# A minibinder against ribonuclease D

The target was the 3'-5' exonuclease domain of ribonuclease D from Xanthomonas oryzae pv. oryzae.

Target sequence: ITHPSELTDRLQAARPARIGLDTEFIRERTYWPQLALVQMAIGEEILLIDPLIPGMNAALKEWLTATDIVKVMHSASEDLVTFKCACGVLPRPLFDTQIAAALAGVGGGMGYQKLVQEVTGTLLTKGETRSDWMRRPLSPSQLEYAADDVRYLFAIHDELTRRL

Starting binder: QHYDDADSGDDAPDPNETAAERIARMRRSYEMMDAILDEVLEYRISDVRSIAGGGNPDRLRDVIAFLRRRAAERKRIVRQDHADEVAEVRRNS

All structures and binding effects described here were computed rather than measured.

## 1. Mutant M33Y/D47Y/I51E/V63Y

In the starting binder, which served as the first reference, Met33 touched target Tyr31, Trp32 and Val81. Binder Asp47, Ile51 and Val63 together covered target Leu94, Phe95, Ile99 and Leu103. Introducing these swaps greatly decreased predicted affinity.

The tyrosines all found contacts, but Glu51 had no steady partner and the binder shifted. Placing a charge against a hydrophobic patch was probably costly, although the added rings may also have contributed.

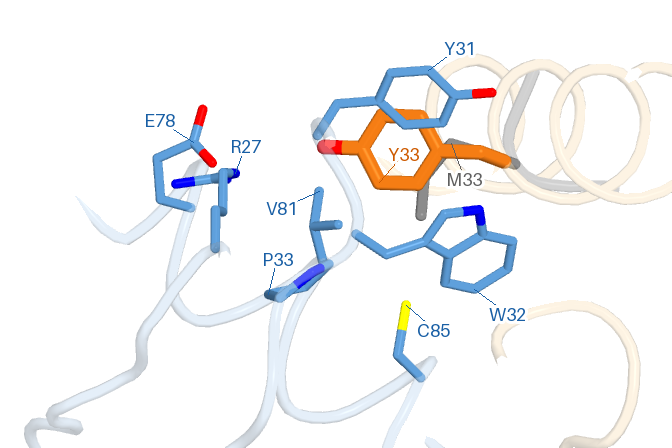
M33Y near target Tyr31, Trp32, Pro33 and Val81, with the old side chain gray, the new one orange and target residues blue. Only one of the repeated predictions is pictured each time, with dashes for its possible hydrogen bonds; the text follows the consensus of the predictions, so the two can differ.

## 2. Mutant Q1P/M32R/R74Y/E85L

Binder Gln1 was free, while Met32 touched target Trp32, Arg74 paired with target Glu78, and Glu85 touched target Thr30. Against the reference, the predicted binding outcome was a wash.

Binder Arg32 still met target Trp32, and Tyr74 lay against target Glu78 and Val81. New packing may have offset the lost salt bridge.

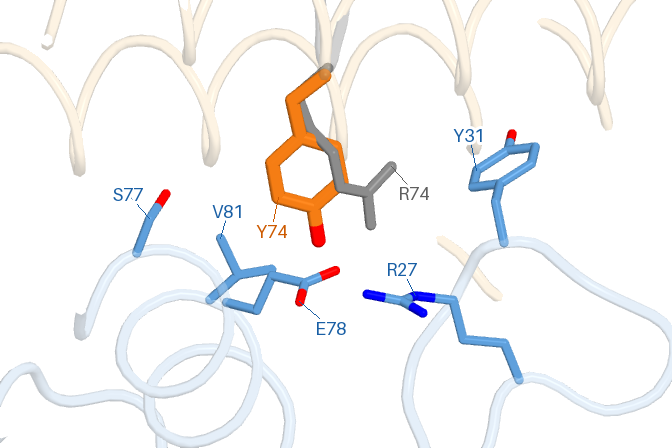
R74Y near target Arg27, Glu78 and Val81.

## 3. Mutant E39W/Y43F

Binder Glu39 formed a salt bridge with target Lys84, and Tyr43 hydrogen-bonded to the target backbone at Pro91 and Leu94. The mutant was expected to bind less avidly than the reference.

Binder Phe43 kept the ring packing but lacked the hydroxyl for those bonds, and Trp39 only grazed the target. Either polar loss could explain the decline.

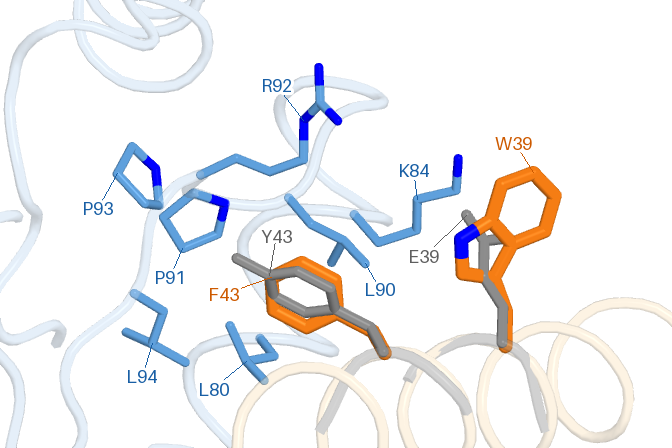
Y43F and E39W near target Lys84, Leu90, Pro91 and Leu94.

## 4. Mutant D47S

Binder Asp47 rested against target Leu94. In the model, this swap seemed to help binding, and the mutant became the reference.

Binder Ser47 hydrogen-bonded to the backbone of target Leu94, and Tyr43 gained packing against target Pro91. A small hydroxyl group probably suited this strand better than a carboxylate, which is costly to remove from water.

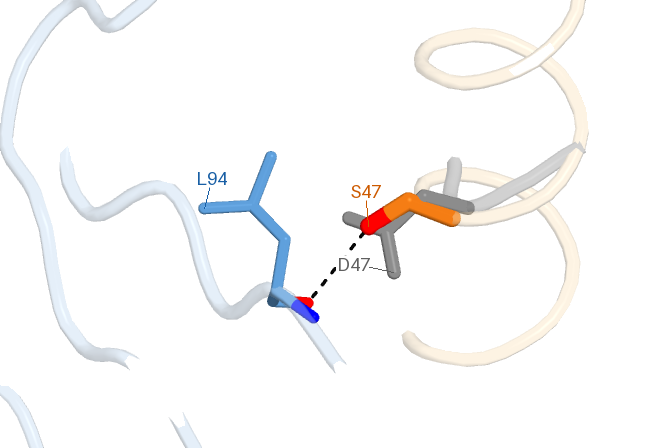
D47S beside target Leu94.

## 5. Mutant S46E/N56H

Neither Ser46 nor Asn56 of the binder had a lasting target contact. Introducing S46E/N56H slightly increased predicted affinity, and both swaps were carried forward.

Binder Glu46 formed a salt bridge with target Arg92, while His56 settled against target Leu103 and Leu164. Binder Val48 and Val63 lost touch with target Leu103, which may have limited the benefit.

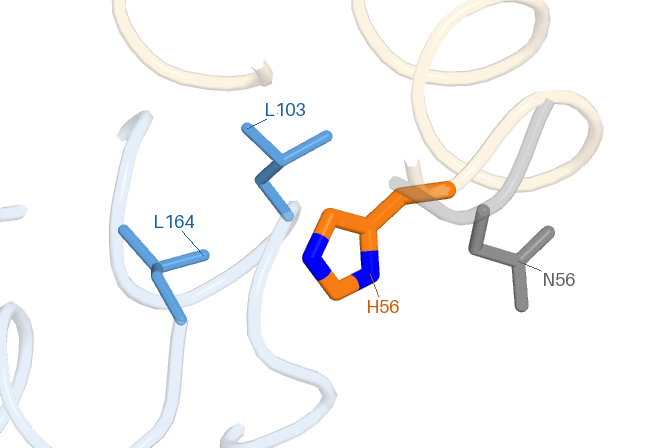
N56H near target Leu103 and Leu164.

## 6. Mutant I36L/R44E/G55K/D81I

Binder Ile36 touched target Val81 and Lys84, Arg44 paired with target Asp96, Gly55 was free, and Asp81 touched target Tyr31. The computed binding outcome was a gain, making this mutant the reference.

Binder Glu44 hydrogen-bonded to target Ser77, Lys55 to the backbone of target Leu164, and Arg70 to target Ser77 and Gln98. Binder Ile81 gave target Tyr31 a nonpolar neighbour, and Leu36 retained target Lys84. Together these apparently outweighed placing a negative charge near target Asp96, though no swap could be credited alone.

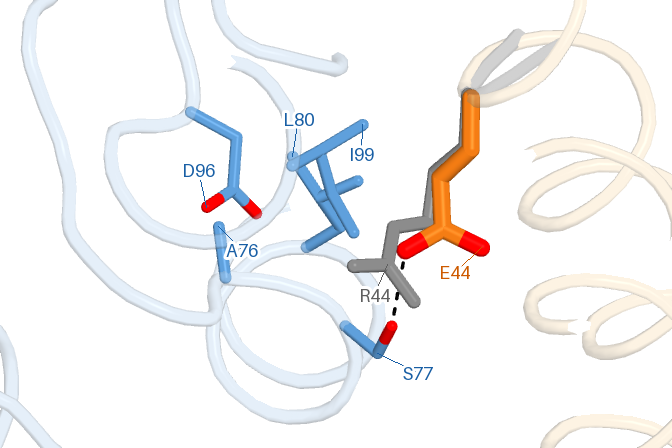
R44E near target Ser77, Leu80 and Asp96.

## 7. Mutant Q1P/Y30R/R74Y/E85L

Binder Gln1 was free, the Tyr30 backbone bonded to target Tyr31, Arg74 sat near target Arg27, and Glu85 skimmed the same loop. The mutant was expected to bind about as well as the reference.

Binder Arg30 kept the backbone bond, which needs no particular side chain. Binder Tyr74 replaced a like-charge encounter with a hydrogen bond to target Arg27, but Ile51 lost target Leu103, perhaps cancelling any benefit.

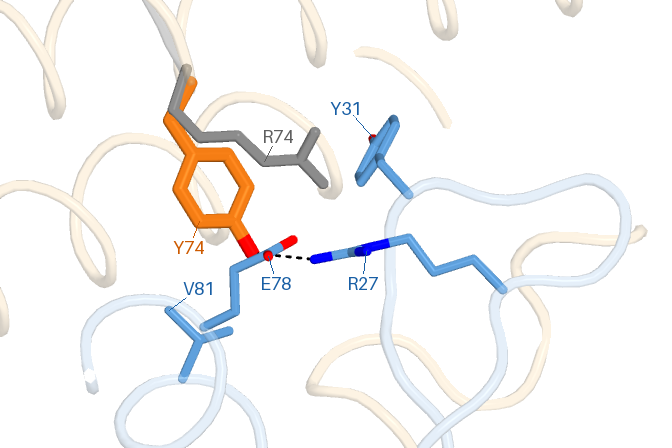
R74Y near target Arg27, Tyr31, Glu78 and Val81.

## 8. Mutant D4Q

Binder Asp4 lay in the N-terminal tail without a steady partner. The swap seemed neutral for predicted binding.

Binder Gln4 merely brushed target Gly88, probably too lightly to matter.

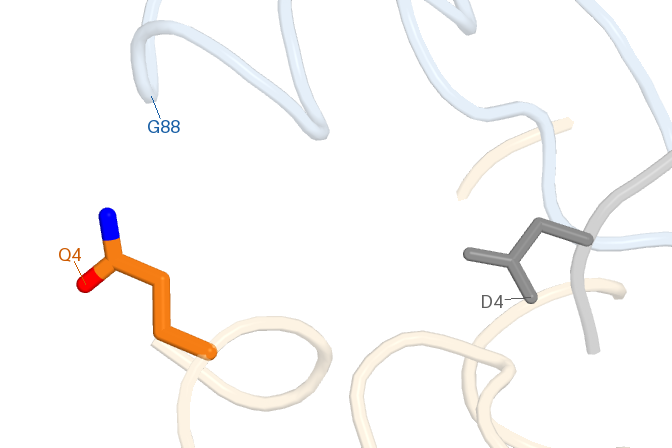
D4Q near target Gly88, with the old binder laid onto the new pose.

## 9. Mutant Q1Y/Y3M/D4Q/L37V

Binder Gln1, Tyr3 and Asp4 made no lasting contacts, and Leu37 just reached target Val81. Introducing the swaps decreased predicted affinity.

None of the new residues held the target, while binder Tyr43 lost its packing against target Leu80. Valine's poor helix propensity may have mattered, but the contacts did not identify the responsible swap.

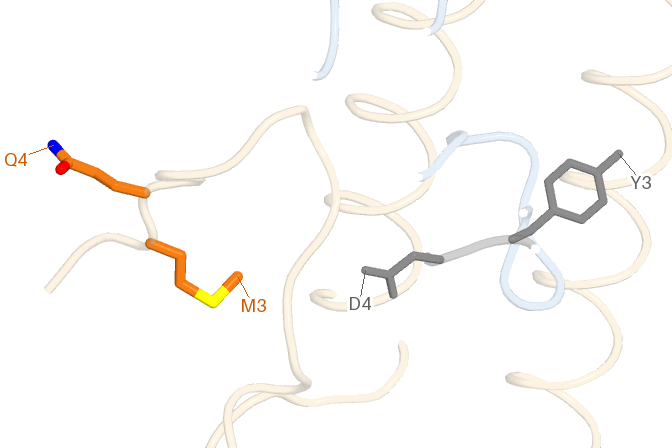
Y3M and D4Q, with the old binder laid onto the new pose and no target residue close enough to draw.

## 10. Mutant Y43I/R59V/L60W/I81L

Binder Tyr43 bonded to the target backbone at Pro91 and Leu94, as Arg59 did at Leu103. Binder Leu60 and Ile81 touched target Leu103 and Tyr31, respectively. Relative to the reference, the modelled binding outcome was a large loss.

Binder Ile43 and Val59 kept some packing but could not form those bonds, Trp60 made little contact, and the binder shifted. The missing backbone bonds were a plausible cause, consistent with mutant 3.

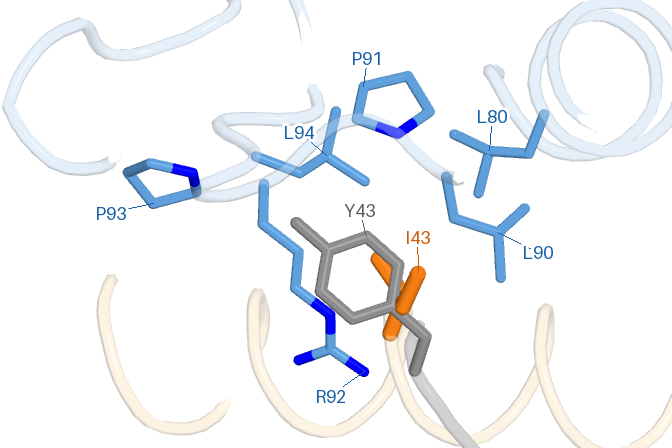
Y43I among target Leu80, Leu90, Pro91, Arg92 and Leu94.

## 11. Mutant A6V/R70E

Binder Ala6 was free, and Arg70 hydrogen-bonded to target Ser77 and Gln98. The mutant was predicted to bind about as avidly as the reference.

Binder Glu70 lost those bonds, while Val6 made a backbone bond with target Arg27. Either the arginine contributed little or new tail contacts compensated.

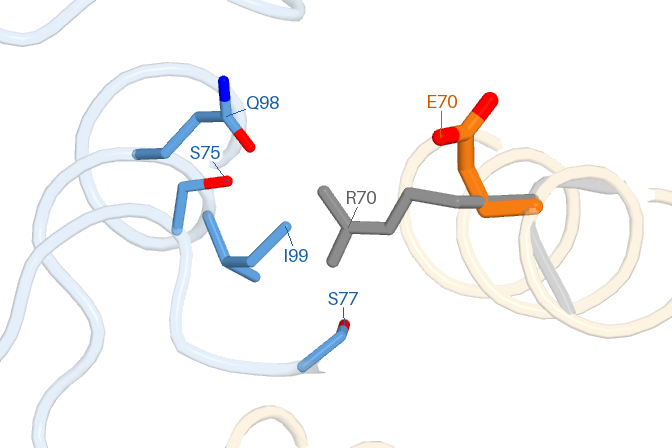
R70E near target Ser77 and Gln98.

## 12. Mutant D4N/S50R

Binder Asp4 and Ser50 both lacked steady partners. By computation, the pair of swaps seemed neither to help nor to hurt binding.

Binder Asn4 and Arg50 bonded to the target backbone at Cys85 and Leu94, respectively. These bonds may have done little more than replace bonds to water.

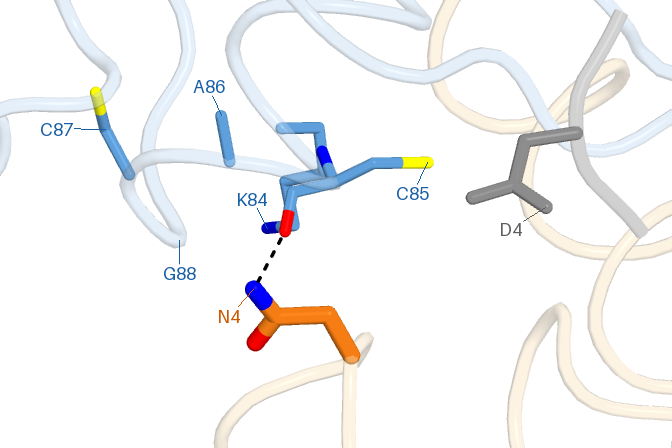
D4N near target Lys84 and Cys85, with the old binder laid onto the new pose.

## 13. Mutant Q1R

Binder Gln1 had no persistent contact. Introducing Q1R left predicted affinity essentially unchanged.

Binder Arg1 found no partner either, so its charge probably had little influence on the interface.

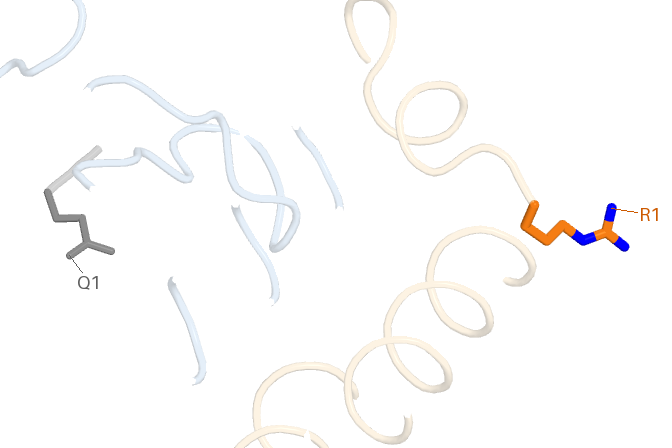
Q1R, with the old binder laid onto the new pose and no target residue close enough to draw.

## 14. Mutant E39Y/E44S/R70W/V78F

Binder Glu39 paired with target Lys84, Glu44 and Arg70 bonded to target Ser77, and Val78 touched target Tyr31. Compared with the reference, the predicted binding outcome was a loss.

The new aromatic residues all packed against the target, but the salt bridge disappeared and binder Ser44 only grazed target Leu80. Added bulk apparently could not replace the polar contacts.

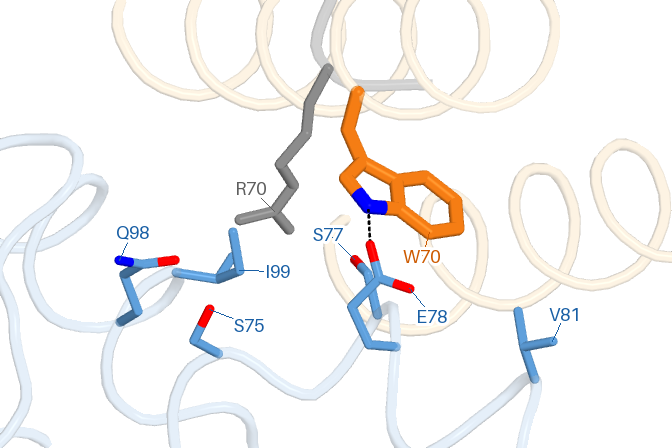
R70W near target Ser77, Glu78 and Val81.

## 15. Mutant A6I/D7M/I51V/V63M

Binder Ala6 was free, Asp7 brushed target Trp32, Ile51 touched target Phe95 and Leu103, and Val63 touched target Ala102. The mutant was expected to bind less avidly than the reference.

Binder Val51 kept its partners, Met63 moved to target Ile99, and Met7 reached target Lys84 and Cys85. However, binder Ala52 and His56 both lost target Leu103, suggesting a poorer fit around that residue.

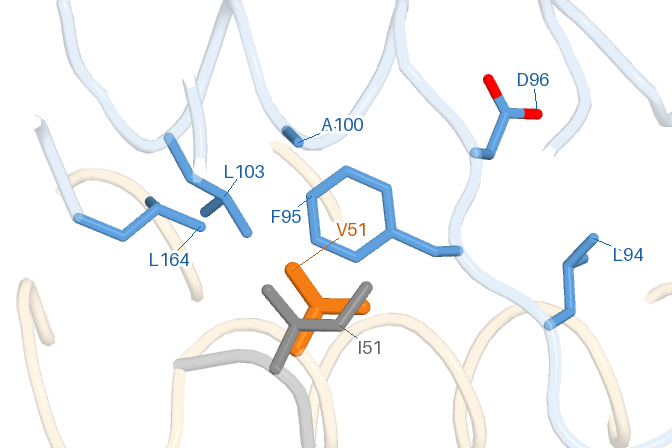
I51V near target Phe95, Ala100 and Leu103.

## 16. Mutant Q1P/D4Q/A6V/D7E

Of these binder tail residues, only Asp7 reached the target, lightly at Trp32. The swaps seemed binding-neutral in the model.

Binder Pro1 bonded to target Gln34, and Gln4 to target Thr30 and Trp32. Tail contacts varied widely among mutants, suggesting a flexible segment that contributed little.

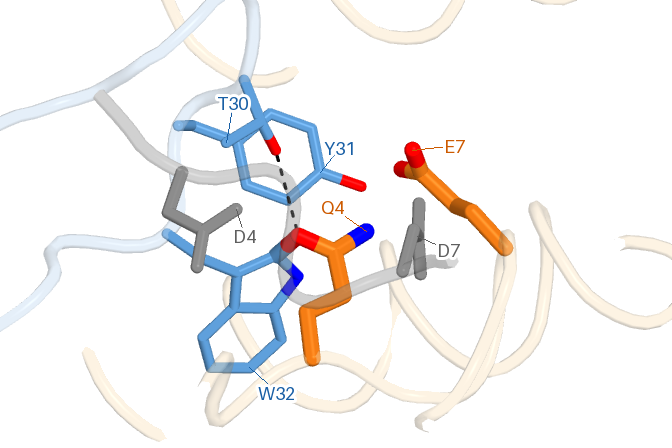
D4Q and D7E near target Thr30, Tyr31 and Trp32, with the old binder laid onto the new pose.

## The best design and what the predictions favored

Mutant 6 was the best overall, with far better predicted binding than the start. It carried I36L/R44E/S46E/D47S/G55K/N56H/D81I.

Final binder: QHYDDADSGDDAPDPNETAAERIARMRRSYEMMDALLDEVLEYEIESVRSIAGGKHPDRLRDVIAFLRRRAAERKRIVRQIHADEVAEVRRNS

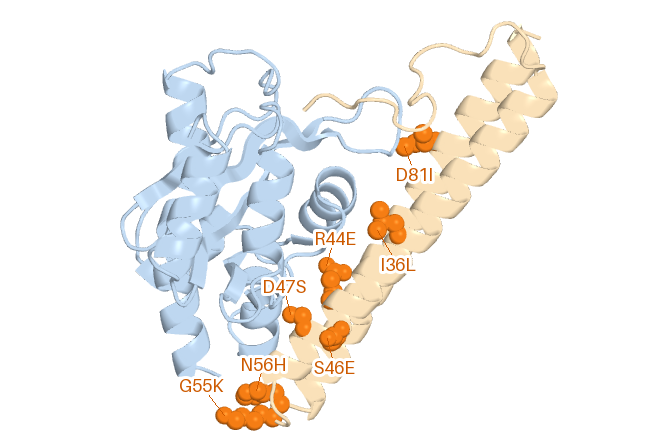
The final complex, with the target pale blue, the binder pale orange and side chains that differ from the start as orange spheres.

The predictions favored a first binder helix that combined packing with bonds to the target backbone: tyrosine at position 43 and a small hydroxyl at 47, the only gain traced to a single swap. Nonpolar binder residues at 32, 33, 78 and 81 covered target Tyr31 and Trp32, Val40 met target Leu80 and Val81, and those at 48, 51, 52, 60 and 63 covered the target patch from Phe95 to Leu103.

Around this core, the favored binder had glutamates at 39, 44 and 46 facing target Lys84, Ser77 and Arg92, and it placed Lys55, His56 and Arg59 by target Leu164 and Leu103. These positions were tested only in combinations.

Changes to the binder's tail offered no evident benefit. The predictions argued against combinations that removed the hydroxyl of binder Tyr43, traded Glu39 for an aromatic residue, or charged or shortened Ile51 while enlarging Val63.